# Side-chain swaps in a minibinder against a Legionellales protein

The target is an Xcc1710-like domain-containing protein from Legionellales.

Target sequence: MQITREQRDKHSIQGYSETEIKINSVVYTQNLWVSRETINADWRPQTIRELNVAILEPLLVLQPEVIVIGHNTGGAQPPVEVLQHLSKLKIGLECMNIGAASRTFNILLSEGRAVALGIIF

Starting binder: SDRERARSLALRILGAGDDREEMREYLRGLREAYSDPEVREAFERLAAEIARALDEPEFDPEEVHAAAREFLRQ

Predicted structure:
């Protein structure tokens, strides 16, 4: 018996825009982070540039292969100390627009890989 | 490292969806010199798939996505 797609895709992104994310027919308009097991819509970074280890800590404890961050500020990069910290933990960090982040997250989730998504509107 | 940069580009290719211009941008990133022969060989295959797809009269991103997924499995 194959591992079911429903278990791998249980929090896949059903819809996205610059202002909304839809998961399990629920629309989110505030910043959130998502994993296969958890959706947390009480996540408070204001911009990609303000990310820090404390803000990422709930995602880091999941020990993902990669964290994908979707945002609307093209060209923005997280602080170098965040990149250095994640590199030491061997956790990838990829920042892209919300649509790209959502598509990447869905694909990695469907492959059964350990991925976490953060969305900053 | 070469391997981390390669993974980053493959993930961005998956995120590009069917955006032809975005894939062209990532193809340019794949052309950089890499010293690790396993990374270079795998990148040349991925770059060749992207270039082939972009040259087709009918753009089909699924072949590119499949190649990127295969790369990420390694």
């Amino acid at each position: 018996m194959q591992i079911t797609r429903e278990q791998r895709d249980k929090h896949s992104i059903q819809g996205y825009s610059e202002t909304e994310i839809k998961i399990n027919s629920v629309v989110y308009t505030q910043n959130l982070w998502v994993s296969r097991e958890t959706i947390n819509a009480d996540w408070r970074p204001q911009t990609i540039r303000e990310l820090n280890v404390a803000i990422l800590e709930p995602l880091l404890v999941l020990q993902p292969e990669v964290i994908v961050i979707g945002h609307n500020t093209g060209g923005a990069q997280p602080p170098v100390e965040v990149l250095q910290h994640l590199s030491k933990l061997k956790i990838g960090l990829e920042c892209m627009n919300i649509g790209a982040a959502s598509r990447t997250f869905n694909i990695l989730l469907s492959e059964g890989r350990a991925v976490a998504l953060g969305i900053i509107f | 490292s070469d391997r981390e940069r390669a993974r980053s580009l493959a993930l961005r290719i998956l995120g590009a969806g069917d955006d032809r211009e975005e894939m062209r941008e990532y193809l340019r990133g794949l052309r950089e010199a890499y010293s690790d022969p396993e990374v270079r060989e795998a990148f040349e295959r991925l770059a060749a798939e992207i270039a082939r797809a972009l040259d087709e009269p009918e753009f089909d991103p699924e072949e590119v996505h499949a190649a990127a997924r295969e790369f990420l499995r390694q």

Every structure and change in binding described here is a computed prediction, not a measurement.

## Mutant 1

If we introduce E22→V/H65→T/A67→V, should we expect the binder to improve?

Yes, a large improvement is predicted. Binder position 22 lies in helix 2, and 65 and 67 in helix 4. None holds a steady contact with the target before or after, so contacts do not explain the gain. This mutant becomes the reference, the best design so far, on which new swaps are made.

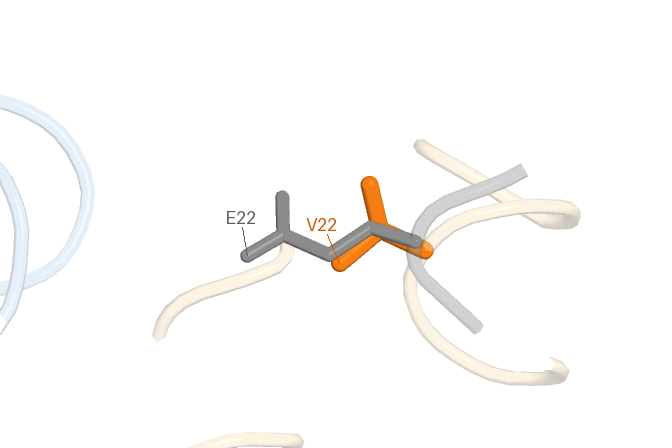
E22→V, with the old side chain gray and the new one orange; target residues, otherwise blue, are too distant to appear. Dashes in these pictures mark polar contacts in a single prediction; the description keeps to bonds found in a majority of the models.

## Mutant 2

Is predicted binding lower or higher after E4→S/L11→F/L14→A?

Much lower. In the reference's helix 1, E4 grazes target S87, L11 rests against target E94 and L108, and L14 against target I107. The mutant cannot be placed reliably on the target. Alanine may give up useful hydrophobic contact, but no swap is tested alone.

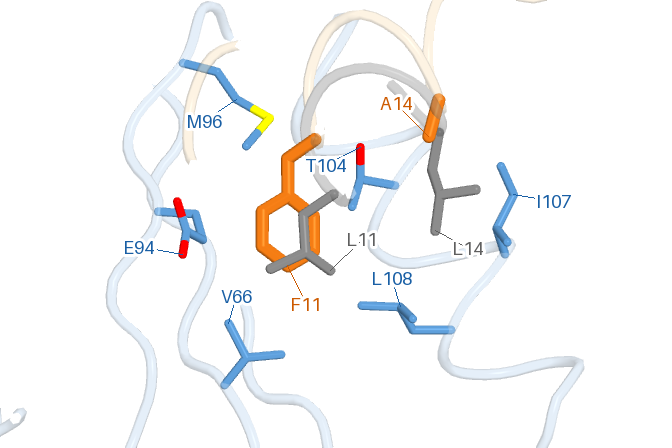
L11→F and L14→A, with target residues including E94, I107 and L108.

## Mutant 3

Is L14→R/G15→S/A16→Y predicted to be a stronger binder?

No, it is predicted to be far weaker, with no dependable binding position. The backbone of binder G15 hydrogen-bonds to target R103 and T104, while binder A16 only brushes R103. Glycine probably lets helix 1 approach the target's helix closely, so even serine could crowd it.

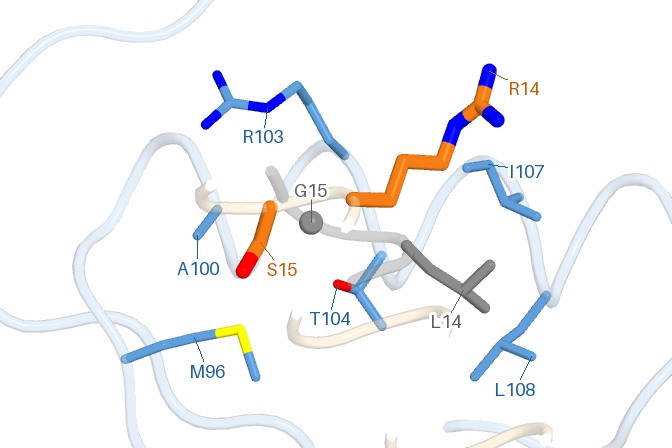
G15→S and L14→R, overlaid on the reference's pose, with target R103, T104 and I107.

## Mutant 4

How does L14→I/G15→A/F43→E fare in prediction: better, worse or equivalent?

Far worse, and its placement is uncertain. The helix 1 swaps are chemically mild but fall where the binder meets target R103, T104 and I107. Binder F43, in helix 3, has no steady target contact, though a charge there might disturb the binder's own fold.

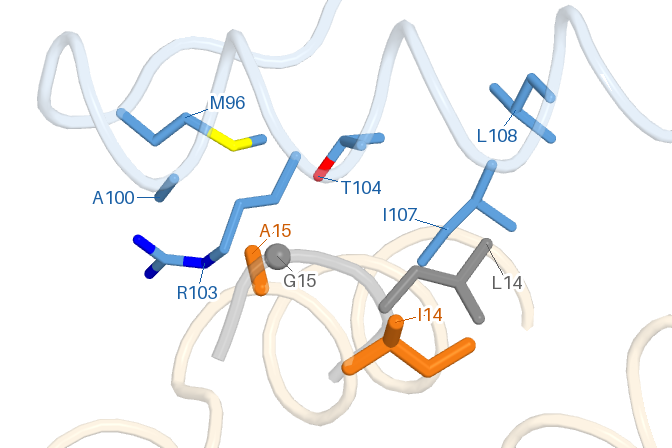
G15→A and L14→I near target R103, T104 and I107.

## Mutant 5

Should we expect L14→Q/G15→L/L72→E to improve the binder?

No, expect a steep decline. No trustworthy complex emerges. Glutamine brings a polar group toward target I107, and leucine adds bulk beside target R103 and T104; either could be unwelcome. Binder L72, in helix 4, holds target R113 through a backbone hydrogen bond, so its swap is harder to interpret.

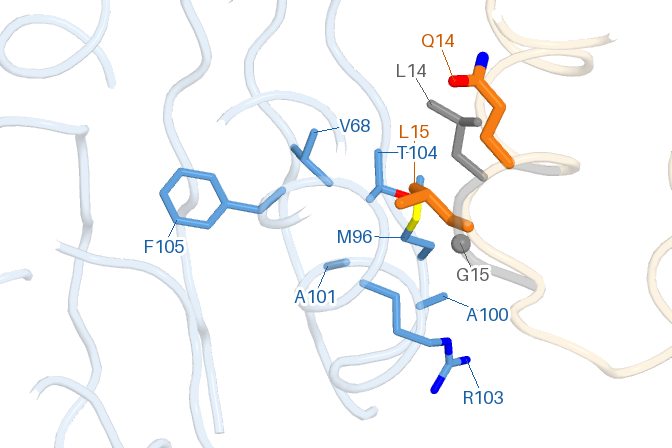
G15→L and L14→Q, overlaid on the reference's pose, with target A100, R103 and T104.

## Mutant 6

Does S8→T make predicted binding lower or higher?

Much lower. Binder S8, in helix 1, hydrogen-bonds to E94 on a target strand. Threonine keeps a hydroxyl, yet the mutant has no reliable placement. Its extra methyl group, close to the backbone, may not fit.

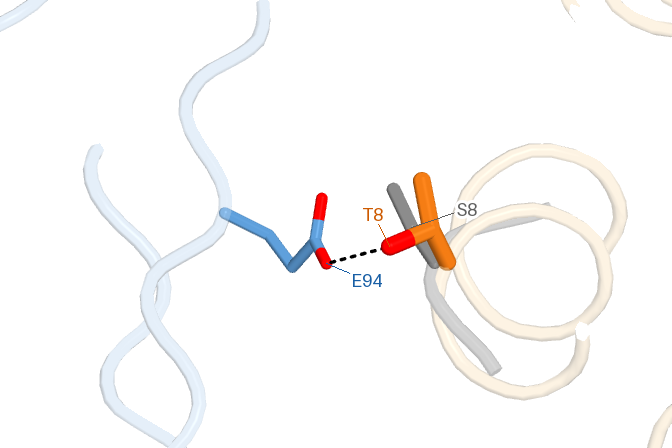
S8→T beside target E94.

## Mutant 7

Is the L11→Y mutant expected to bind more strongly?

Yes, stronger binding is predicted, and it becomes the reference. Tyrosine keeps leucine's contacts with target E94 and L108 and the backbone hydrogen bond to target T104. It adds packing against target V66 and T104 and a hydrogen bond to target E65. A ring with a polar tip seems to suit this hydrophobic patch with its acidic edge, even though binder R12 loses its salt bridge to target E94.

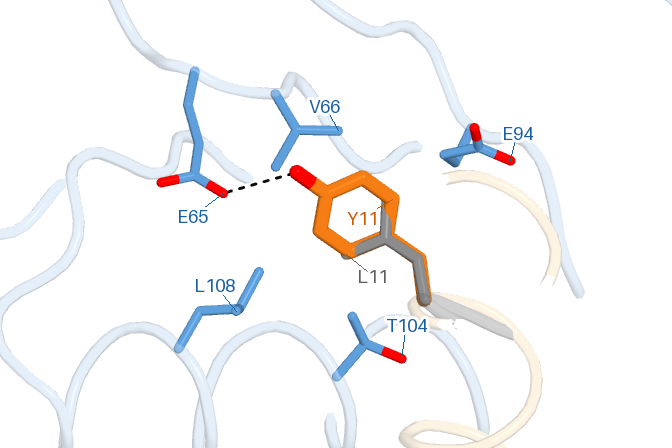
L11→Y among target E65, V66, E94, T104 and L108.

## Mutant 8

Is S8→F/Y11→H/L72→Y modelled as a better, worse or equivalent binder?

A far worse one, with no convincing fit to the target. Phenylalanine cannot reproduce serine's hydrogen bond to target E94, and histidine may be too short to reach target E65. The swap beside target R113 could also contribute.

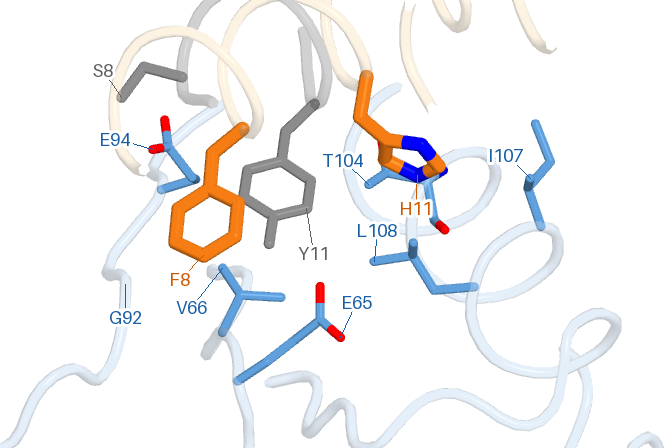
Y11→H and S8→F, overlaid on the reference's pose, with target E65, V66 and E94.

## Mutant 9

If we introduce E4→R/A42→R/R45→E, should we expect an improvement?

No, expect a decline. In the current reference, binder E4 hydrogen-bonds to target S87. Arginine loses that contact, while binder R12 regains its salt bridge to target E94. Binder positions 42 and 45, in helix 3, make no lasting target contact either way. These mixed changes leave the cause unclear.

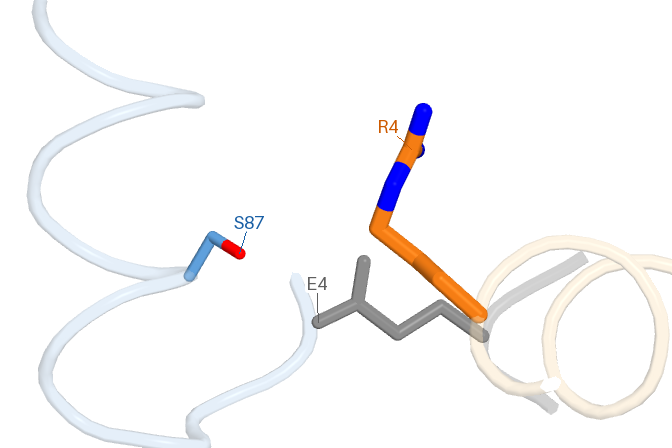
E4→R with target S87.

## Mutant 10

After L14→F/G17→A/Y26→W, is computed binding lower or higher?

Much lower, and the bound arrangement becomes uncertain. Binder L14 nestles against target T104, I107 and L108, where phenylalanine may be too bulky. Binder loop residue G17 skims target R103, and Y26 in helix 2 skims target N97 and A100. Each swap adds size, so any could cause crowding.

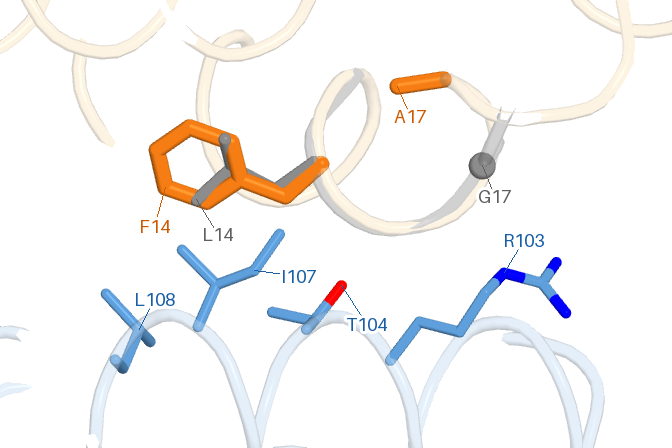
L14→F and G17→A with target R103, T104, I107 and L108.

## Mutant 11

Is R12→L/G15→S/A16→Q a stronger binder in prediction?

No, it is modelled as far weaker and finds no reliable position. Leucine lacks the polar side chain of binder R12, which hydrogen-bonds to the backbone of target C95. Serine again replaces glycine beside target R103 and T104, adding to the suspicion that space there is tight.

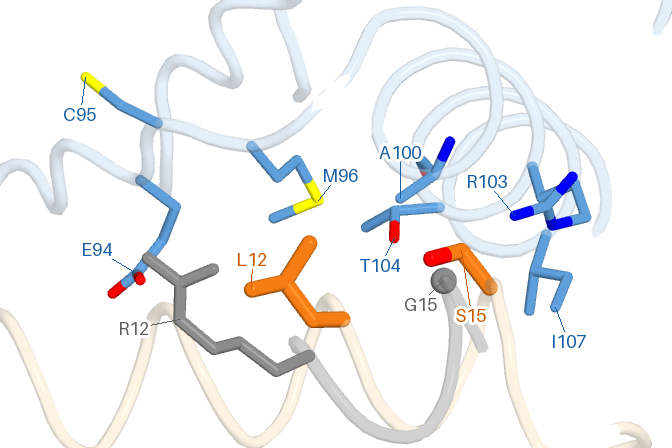
G15→S and R12→L, overlaid on the reference's pose, with target C95, R103 and T104.

## Mutant 12

Better, worse or equivalent: what is predicted for R7→K/Y11→F/R12→K?

Far worse, although each swap is conservative. In helix 1, the salt bridge from binder R7 to target E65 dwindles to a glancing contact. Binder F11 still lies against target V66, E94 and L108 but has no hydroxyl for E65. Binder K12 keeps the bond to target C95, while binder L14 loses contact with target L108. The loosened hold on E65 is a plausible cause.

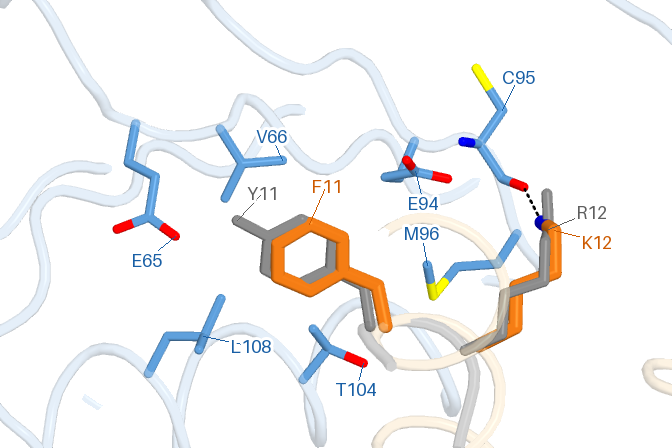
Y11→F and R12→K, with target residues including E65, E94 and C95.

## Mutant 13

With G17→L, should we expect a better binder?

No, expect a large decline. This binder loop position trades a faint contact with target R103 for one with I107. Binder R12 and D18 gain salt bridges to target E94 and R103, respectively, but binder Y11 loses its packing against target T104. The loop may need glycine's backbone freedom to seat helix 1.

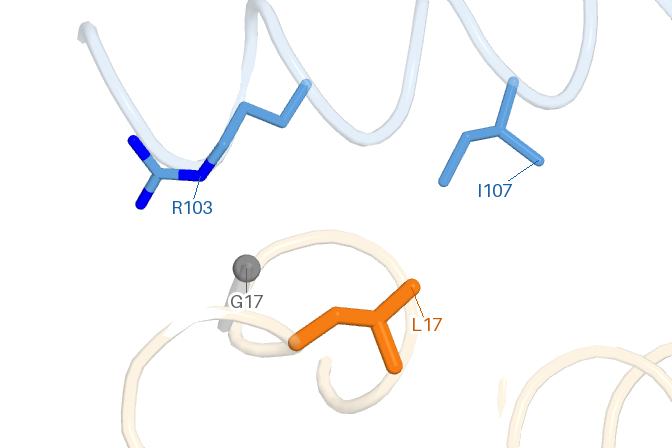
G17→L with target R103 and I107.

## Mutant 14

Is binding expected to be lower or higher after S8→R?

Lower. Arginine lies along target E94 and forms a salt bridge with it in place of serine's hydrogen bond. The charges match, but accommodating a long, flexible side chain here may cost more than the pairing returns.

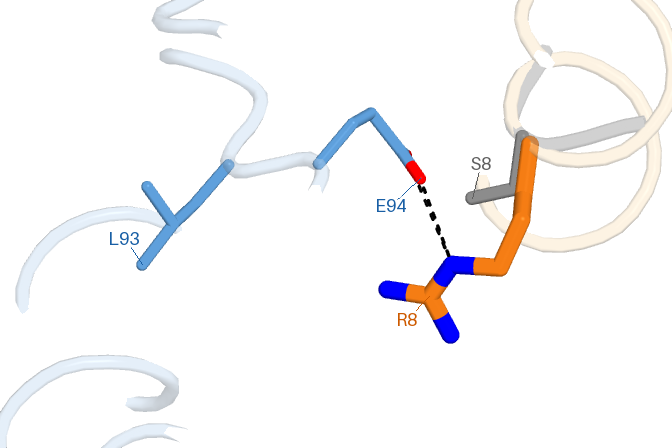
S8→R beside target L93 and E94.

## Mutant 15

Does S8→Y give a stronger predicted binder?

No, a far weaker one is predicted, with no dependable placement. Tyrosine's hydroxyl sits at the end of a rigid ring, probably too far out to mimic serine's bond to target E94. As with threonine and arginine, the result suggests limited room.

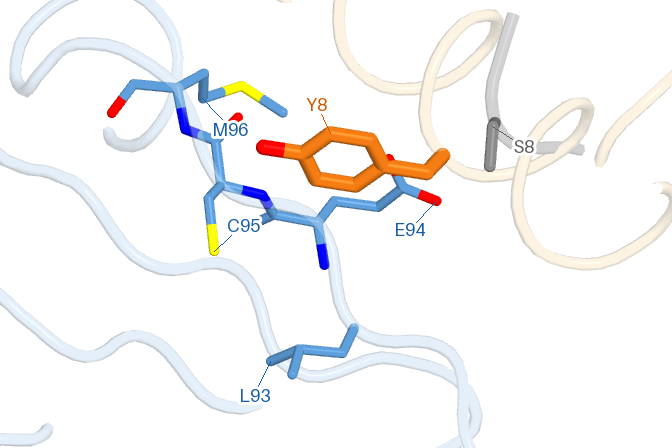
S8→Y, overlaid on the reference's pose, with target L93, E94, C95 and M96.

## Mutant 16

Is E4→A/E38→D/E62→A predicted to be better, worse or equivalent?

Better, and the swaps are kept. Alanine at binder position 4 gives up the hydrogen bond to target S87, which therefore looks dispensable. Binder positions 38, in a loop, and 62, in helix 4, have no steady target contact before or after. The contacts do not account for the gain.

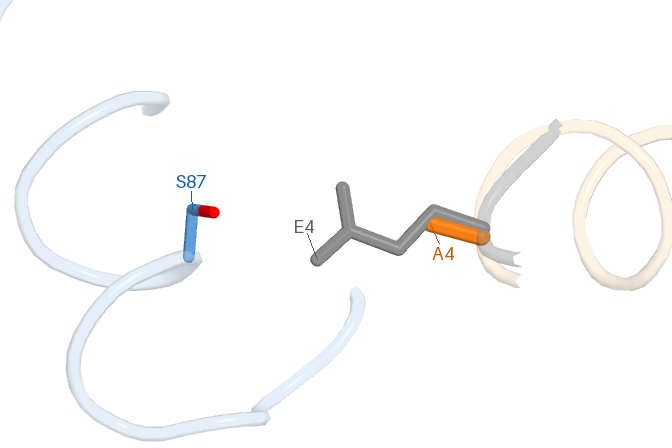
E4→A with target S87.

## What does this target want from a binder?

The best design carries E4→A/L11→Y/E22→V/E38→D/E62→A/H65→T/A67→V and is predicted to bind far better than the starting binder.

Final sequence: SDRARARSLAYRILGAGDDREVMREYLRGLREAYSDPDVREAFERLAAEIARALDEPEFDPAEVTAVAREFLRQ

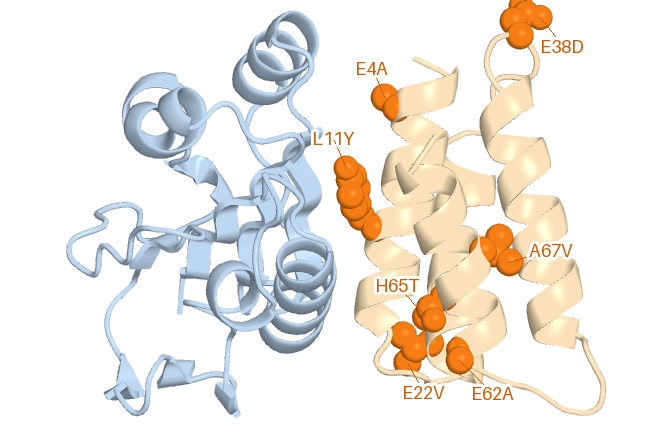
The final complex, with the target pale blue, the binder pale orange and side chains that differ from the start as orange spheres.

The predictions favor a closely fitted helix 1. Binder R7 supplies a positive charge for target E65, S8 a small hydrogen-bonding side chain for target E94, and R12 a donor for the backbone of target C95. Tyrosine at binder position 11, the only improving swap tested alone, covers target V66, E94, T104 and L108 while bonding to E65. Binder L14 offers an aliphatic surface to target I107 and L108, and G15 brings the backbone up to target R103 and T104, though these positions change only alongside others.

In helix 4, binder R69 and R73 form salt bridges with target E111, and L72 makes a backbone hydrogen bond with target R113. No mutant tests those arginines.

The predictions disfavor larger residues at binder position 8, replacing G15 or G17, and weakening the polar contacts with target E65. An added salt bridge does not ensure a gain, while swaps away from the interface can help for reasons the contacts do not reveal.